Q: The target is an ACT domain-containing protein from a Candidatus Bathyarchaeota archaeon.

Target sequence: MFILLSSSNGKITIPIRELNIDDGCFLVYKHGKKLMLKRIGDLNDVVVYVRVQVNNVPGIKANVMLKLAEYSELKTAKFEEKGEEIIIHLVVKVIDNNFFRKISDDLRETLHVKKCDISILNHSLD

Starting minibinder: SISEMLKPNLQAVYTDYDDAVRRAKEIEARGAADGDPVLVIARQLVLRNLGKRNFRAVEIGLEWLIEDYEKLERQ

This is the structural model for those sequences.
Amino acid sequence: MFILLSSSNGKITIPIRELNIDDGCFLVYKHGKKLMLKRIGDLNDVVVYVRVQVNNVPGIKANVMLKLAEYSELKTAKFEEKGEEIIIHLVVKVIDNNFFRKISDDLRETLHVKKCDISILNHSLD
Amino acid sequence: SISEMLKPNLQAVYTDYDDAVRRAKEIEARGAADGDPVLVIARQLVLRNLGKRNFRAVEIGLEWLIEDYEKLERQ
């Protein structure tokens, strides 16, 4: 099944129901010249971007994952090495009400964690 | 080696929930005997998250652990 779409005012509208895709929230990102679209949750889900800077020691990335997974469901993750440090990028769906209250302190109290930044990904309404 | 102990767990996460749980318990038994914090992390990733169906965290967490220990084991 193919659908041809035209842009209007820098936006495209995707009729996901015609593609048998349920309503929800979608993560959109660019891969080369391609737009990638991934359904990651329901409309009311809270989706968060977490950026963690850590010392580059064996097991630190997995330990950060373990701490985040206590309060959230992982949707995607990647990391980049910068010499003796690693920057970890995670997109998570919040599943526990304690996420915002505890996760920042839990990460900052973790050995080898230098910095963490937490941002709610707002739904695009336009 | 630690990396070789972890690889079957990663494969089981893709194919068979019960097998992934069984392998994580085997790693737990070895980690408890040795007091190795890496094996504790691997066990906790599997046991705490497969039941929650947080498969991406288990998959990627184990991949990252395996990569770390393959690199360390080459030194």

A: Structures and outcomes alike are computed rather than measured, with each effect drawn from comparing predicted interfaces.

Q: Binder Leu45, in helix 3, rests against target Met65 and Leu66. What does Leu45Ile do?

A: It ranks worse than the starting design, and its placement is uncertain. Isoleucine is just as hydrophobic but branches nearer the backbone, so shape probably matters here.

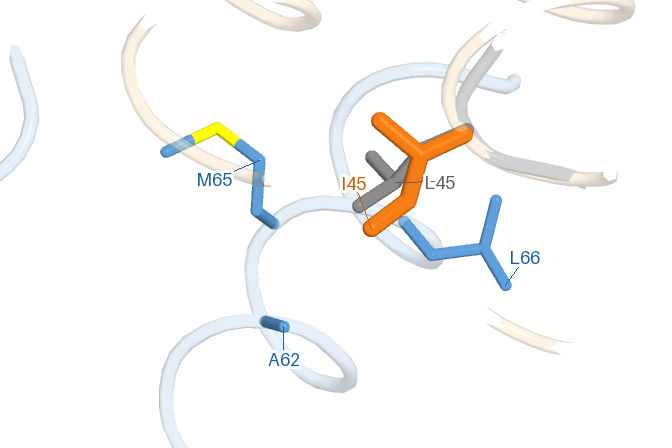
Leu45Ile near target Ala62, Met65 and Leu66, with the old side chain gray, the new one orange and target residues blue. Throughout, dashed lines are the polar contacts of just the one model drawn; the discussion ignores those that don't recur across predictions.

Q: In helix 4, binder Asp68 contacts target Pro58, hydrogen-bonds to the Gly59 backbone and forms a salt bridge with Lys61. What about Asp68Leu?

A: Predicted binding is far weaker, with no reliable docking. Leucine's side chain can make neither polar interaction, which likely explains the loss.

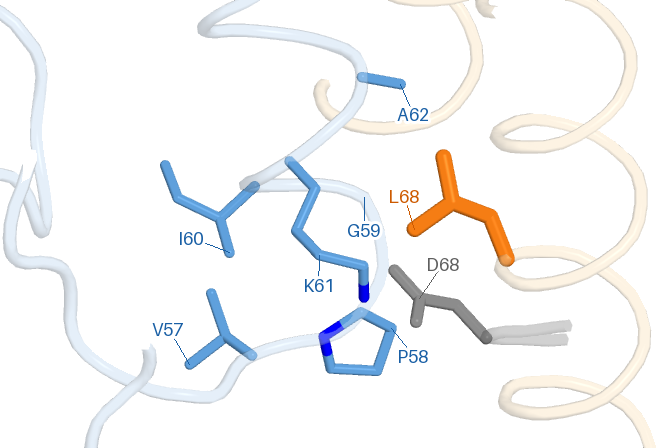
Asp68Leu beside target Pro58, Gly59 and Lys61.

Q: Binder Asn54, in a loop, hydrogen-bonds to the backbone of target Ser72 and Leu74 and touches Glu73. How does Asn54Lys fare?

A: It underperforms badly in silico and finds no dependable position. A long, flexible lysine probably cannot reproduce the short amide's hydrogen bonds.

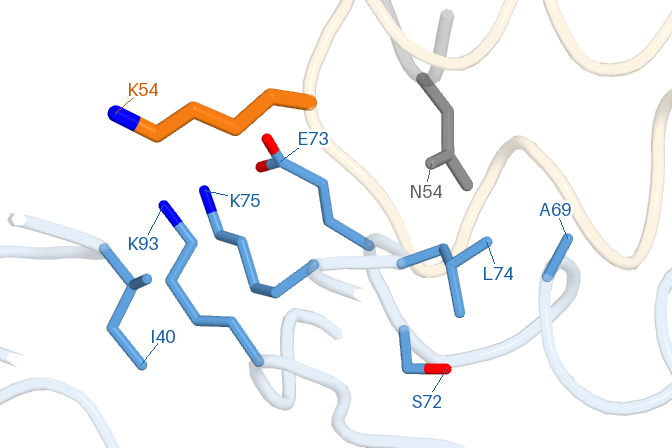
Asn54Lys near target Ser72, Glu73 and Leu74.

Q: Binder Gln44, in helix 3, lies against target Leu66, and binder Ala57, in helix 4, against target Met65 and Leu74. What follows from Gln44Asn with Ala57Glu?

A: The predicted effect is strongly negative, leaving the binding mode unresolved. A charge beside hydrophobic residues may be costly, but so may shortening Gln44.

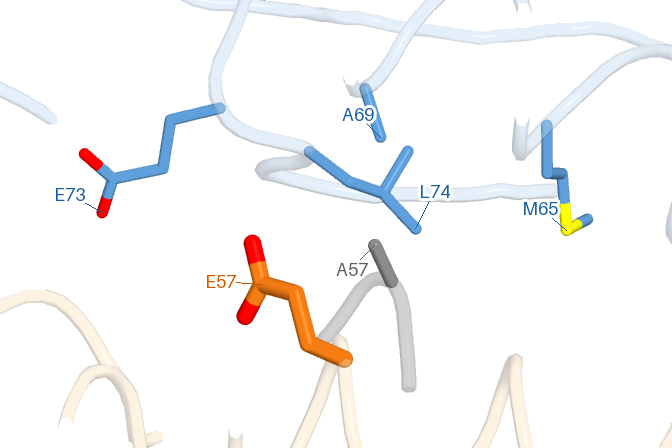
Ala57Glu near target Met65 and Leu74.

Q: And Gln44Leu with Glu67Met? Binder Gln44 meets target Leu66, while binder Glu67, in helix 4, only grazes target Phe79.

A: This design ranks far worse and cannot be placed with confidence. Both substitutions add hydrophobicity near hydrophobic partners, so the old contacts do not explain the result.

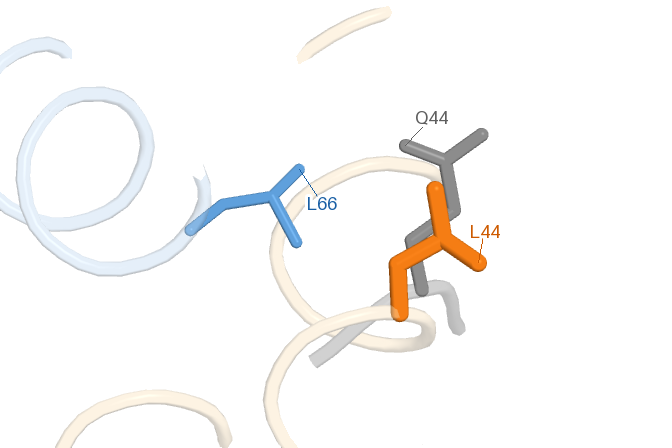
Gln44Leu beside target Leu66.

Q: Binder Leu65, in helix 4, sits against target Ala62. What happens with Leu65Ser?

A: Predicted binding becomes much weaker, and no clear arrangement emerges. Small, polar serine presumably leaves that hydrophobic contact unfilled.

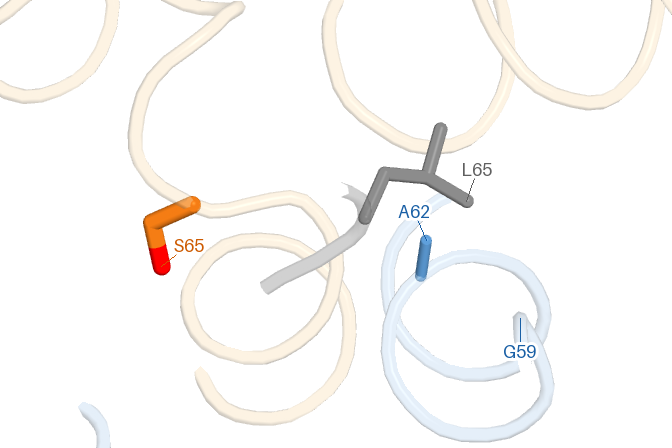
Leu65Ser near target Gly59 and Ala62.

Q: Binder Tyr69, in the same helix, leans on target Pro58. What does Tyr69Lys give?

A: It ranks far worse, without a trustworthy pose. Aromatic rings stack well against proline, and lysine probably offers a poor replacement surface.

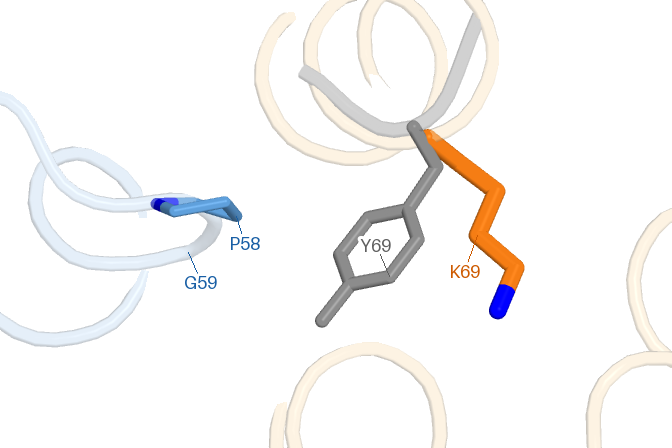
Tyr69Lys near target Pro58 and Gly59.

Q: What about Tyr69Phe with Leu72Lys? Besides Tyr69's contact with target Pro58, binder Leu72 brushes that proline.

A: The pair outperforms the starting design in silico and becomes the running best. Phe69 keeps a ring on Pro58, and Lys72 still just brushes it. Elsewhere, binder Leu45 loses target Met65, binder Ala57 loses target Leu74, and binder Arg48 loses its salt bridge to target Glu70. These contacts do not explain the gain, and neither substitution can be credited alone.

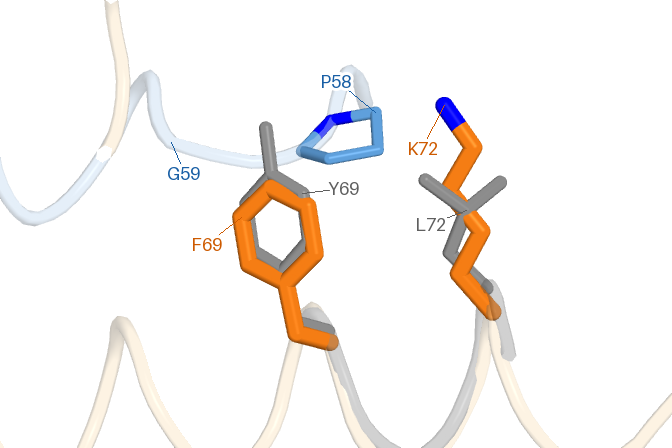
Tyr69Phe and Leu72Lys near target Pro58 and Gly59.

Q: Binder Arg43, in helix 3, has no lasting contact with the target. What does Arg43Met do?

A: The predicted effect is strongly positive, so it joins the running best. Met43 makes no consistent contact either, but its neighbors change. Binder Val38 now meets target Gly59, and the backbones of binder Val38 and Ala42 hydrogen-bond to target Asn63. Meanwhile, binder Ile41, Gln44 and Lys52 lose contacts with target Ala62, Leu66 and Ala69, respectively. The benefit is probably indirect, through how helix 3 settles.

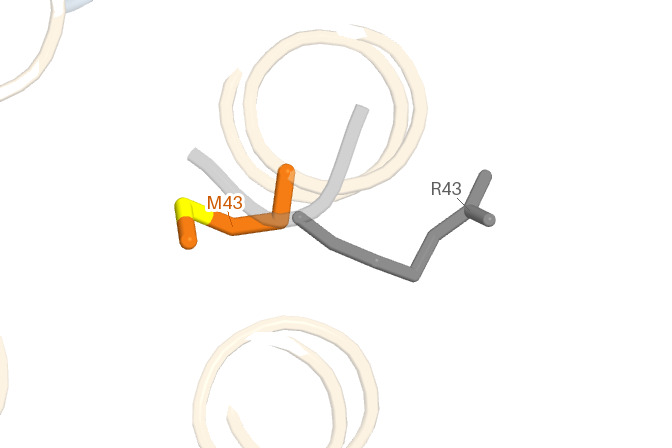
Arg43Met, with no target residue close enough to be drawn.

Q: Binder Ile60, in helix 4, now contacts target Met65. How does Ile60Phe compare?

A: It ranks about the same, so Ile60 stays. The ring rests on target Leu74 instead, apparently trading one hydrophobic contact for another.

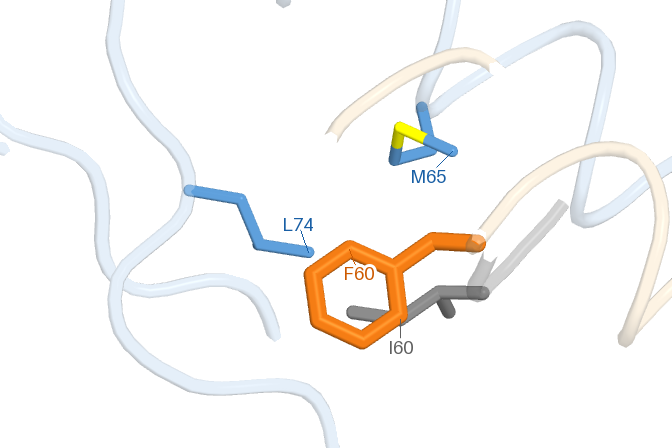
Ile60Phe near target Met65 and Leu74.

Q: In helix 3, binder Ala42's backbone hydrogen-bonds to target Asn63, and binder Lys52 to the backbone of target Glu70. What about Ala42Asn with Lys52Asn?

A: Predicted binding is far weaker, and the docking is uncertain. A larger residue at 42 may crowd the close approach, or a shorter one at 52 may fall out of reach.

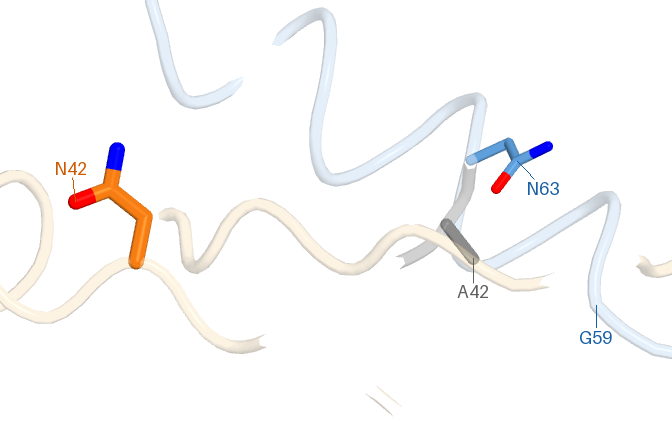
Ala42Asn near target Gly59 and Asn63.

Q: Binder Asn49, in helix 3, touches target Leu66 and hydrogen-bonds to its backbone. Binder Ala57 skims target Met65, Leu66, Ala69 and Leu74. What do Asn49Phe and Ala57Gly do?

A: Together they underperform by a wide margin in silico, and the binder shifts. Phe49 lies on target Ala69 and Leu74 without the hydrogen bond, while Gly57 only grazes Leu74. Binder Val38 gains target Pro58 and binder Leu45 gains target Ala62 and Met65, but both lose links to target Asn63, as does binder Ala42. The lost hydrogen bonds may outweigh the new packing, though glycine could also loosen helix 4.

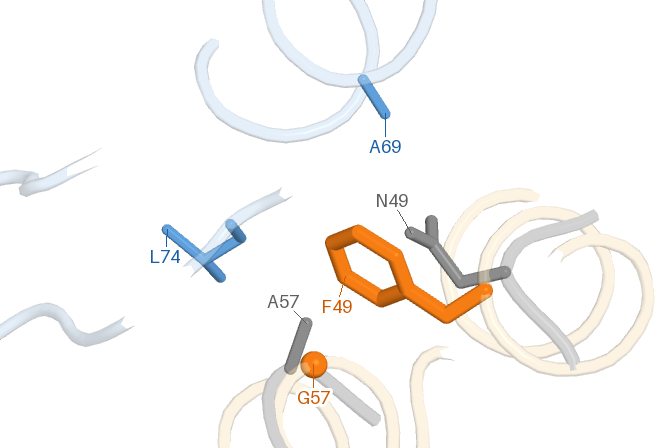
Asn49Phe and Ala57Gly near target Ala69 and Leu74.

Q: Binder Asp68 still engages target Pro58, Gly59 and Lys61, and nearby binder Lys71 forms a salt bridge with target Glu81. What about Asp68Thr with Lys71Glu?

A: The predicted effect is sharply negative, with no convincing placement. Threonine lacks the charge to pair with Lys61, and Glu71 would face a like charge. Either could be responsible.

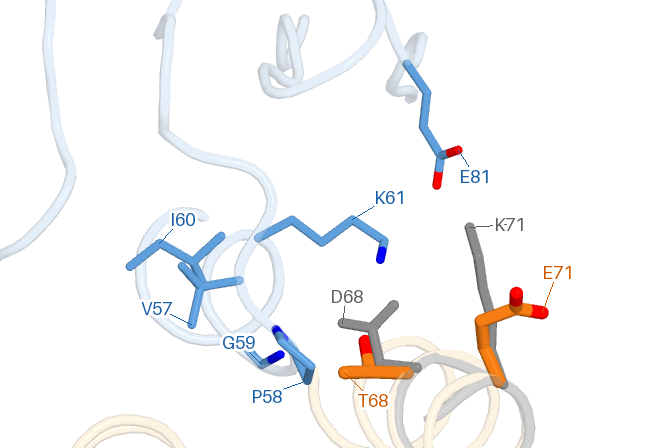
Asp68Thr and Lys71Glu near target Pro58, Gly59, Lys61 and Glu81.

Q: Binder Leu45 now nestles against target Asn63, Leu66 and Lys67. How does Leu45Val fare?

A: It ranks far worse, and its position is unresolved. Valine is shorter and, like isoleucine, branches near the backbone, suggesting that this site suits leucine's reach and shape.

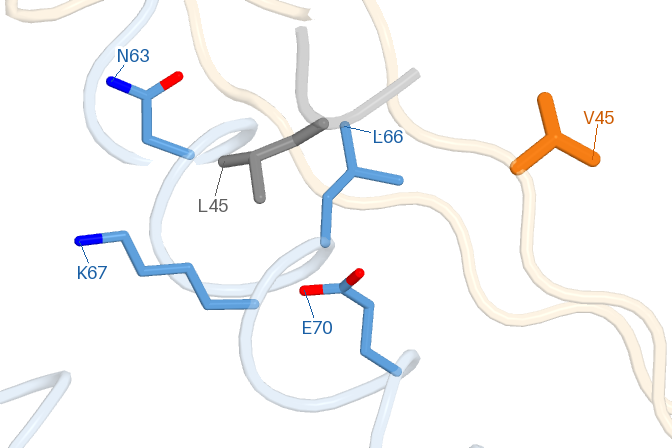
Leu45Val near target Asn63, Leu66 and Lys67.

Q: What about Asn49His alone, given binder Asn49's packing and backbone hydrogen bond with target Leu66?

A: Predicted binding is stronger, and the substitution is carried forward. His49 keeps both interactions and adds contact with target Ala69, although binder Asn54 loses a hydrogen bond to that residue's backbone. Histidine probably helps by supplying a ring that, unlike phenylalanine's, can donate a hydrogen bond.

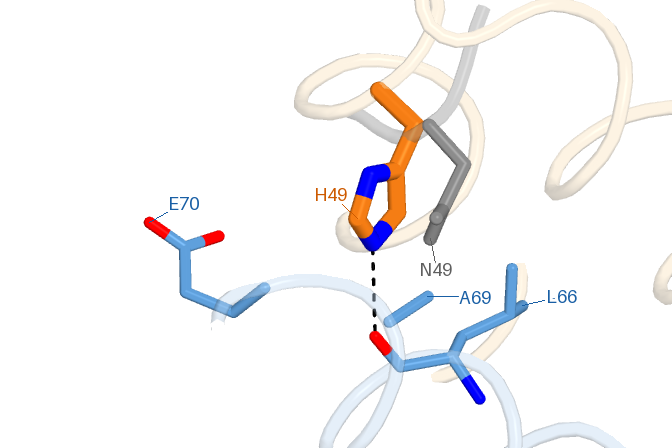
Asn49His near target Leu66, Ala69 and Glu70.

Q: Binder Val38 touches target Val57 and Gly59, with its backbone bonded to Asn63, and binder Phe69 covers target Pro58. What do Val38Thr and Phe69Tyr give?

A: The predicted effect is roughly neutral, and the running best is unchanged. Thr38 loses Val57 but keeps the other interactions, and Tyr69 still covers Pro58. Similar shapes seem to make the added hydroxyls tolerable.

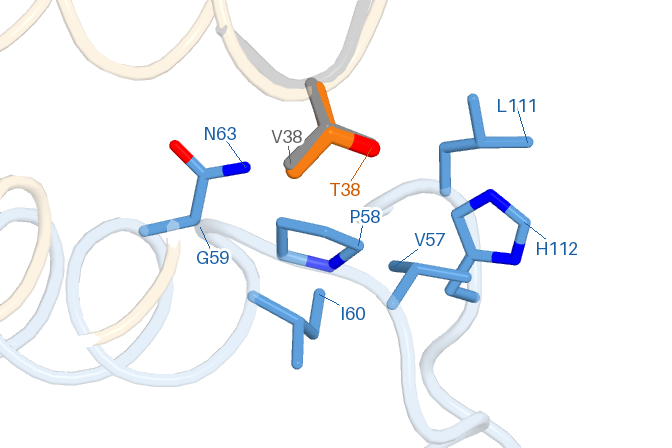
Val38Thr near target Val57, Gly59 and Asn63.

Q: Binder Trp64, in helix 4, spans target Lys61, Ala62, Met65, Leu74, Ala77 and Phe79. What does Trp64Arg do?

A: It underperforms heavily in silico. Arg64 retains only Ala62, Met65 and Phe79. Binder His49 gains target Glu70, while binder Leu65 loses target Gly59. A narrow, charged side chain likely cannot cover this largely hydrophobic patch as tryptophan does.

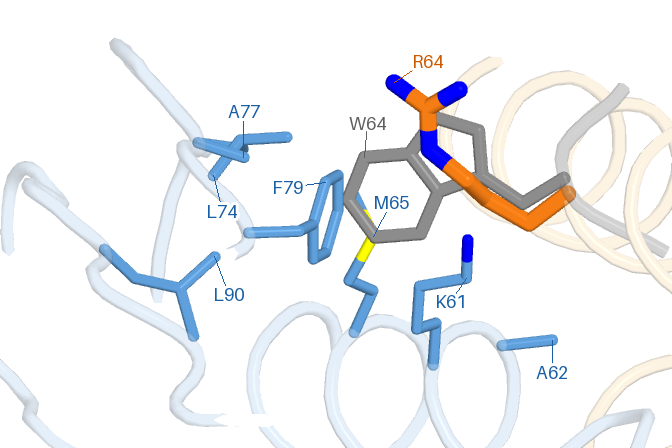
Trp64Arg near target Lys61, Ala62, Met65, Leu74, Ala77 and Phe79.

Q: Which design is best overall?

A: The one carrying Arg43Met, Asn49His, Tyr69Phe and Leu72Lys. It ranks far better than the start, and its interface is predicted with confidence.

Its sequence: SISEMLKPNLQAVYTDYDDAVRRAKEIEARGAADGDPVLVIAMQLVLRHLGKRNFRAVEIGLEWLIEDFEKKERQ

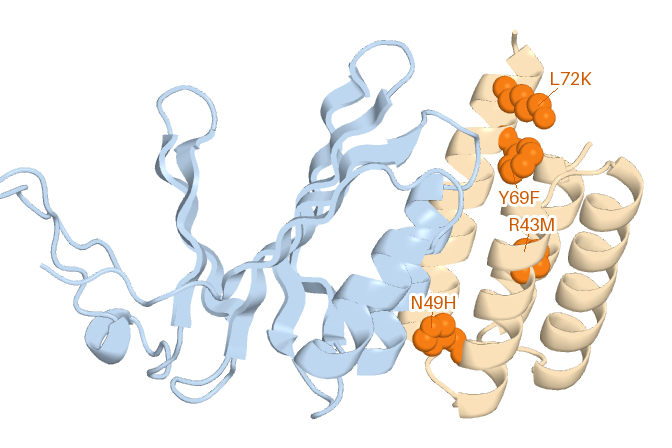
The final complex, with the target pale blue, the binder pale orange and side chains that differ from the start as orange spheres.

Q: What does this target want from a binder?

A: In helix 4, the predictions favor tryptophan at 64 over the patch around target Met65 and Phe79, leucine at 65 against target Ala62, and isoleucine or phenylalanine at 60. They favor an aromatic ring at 69 on target Pro58, aspartate at 68 for target Gly59 and Lys61, and probably lysine at 71 for target Glu81.

In helix 3, they favor leucine at 45 and histidine at 49 along target Leu66, with the backbone at 38 and 42 close to target Asn63. Arg48 and Lys52 both pair with target Glu70 in the final design, and methionine is preferred over arginine at 43 despite lacking steady contact.

The predictions disfavor isoleucine or valine at 45, lysine at 54 or 69, arginine at 64, serine at 65 and losing the carboxylate at 68.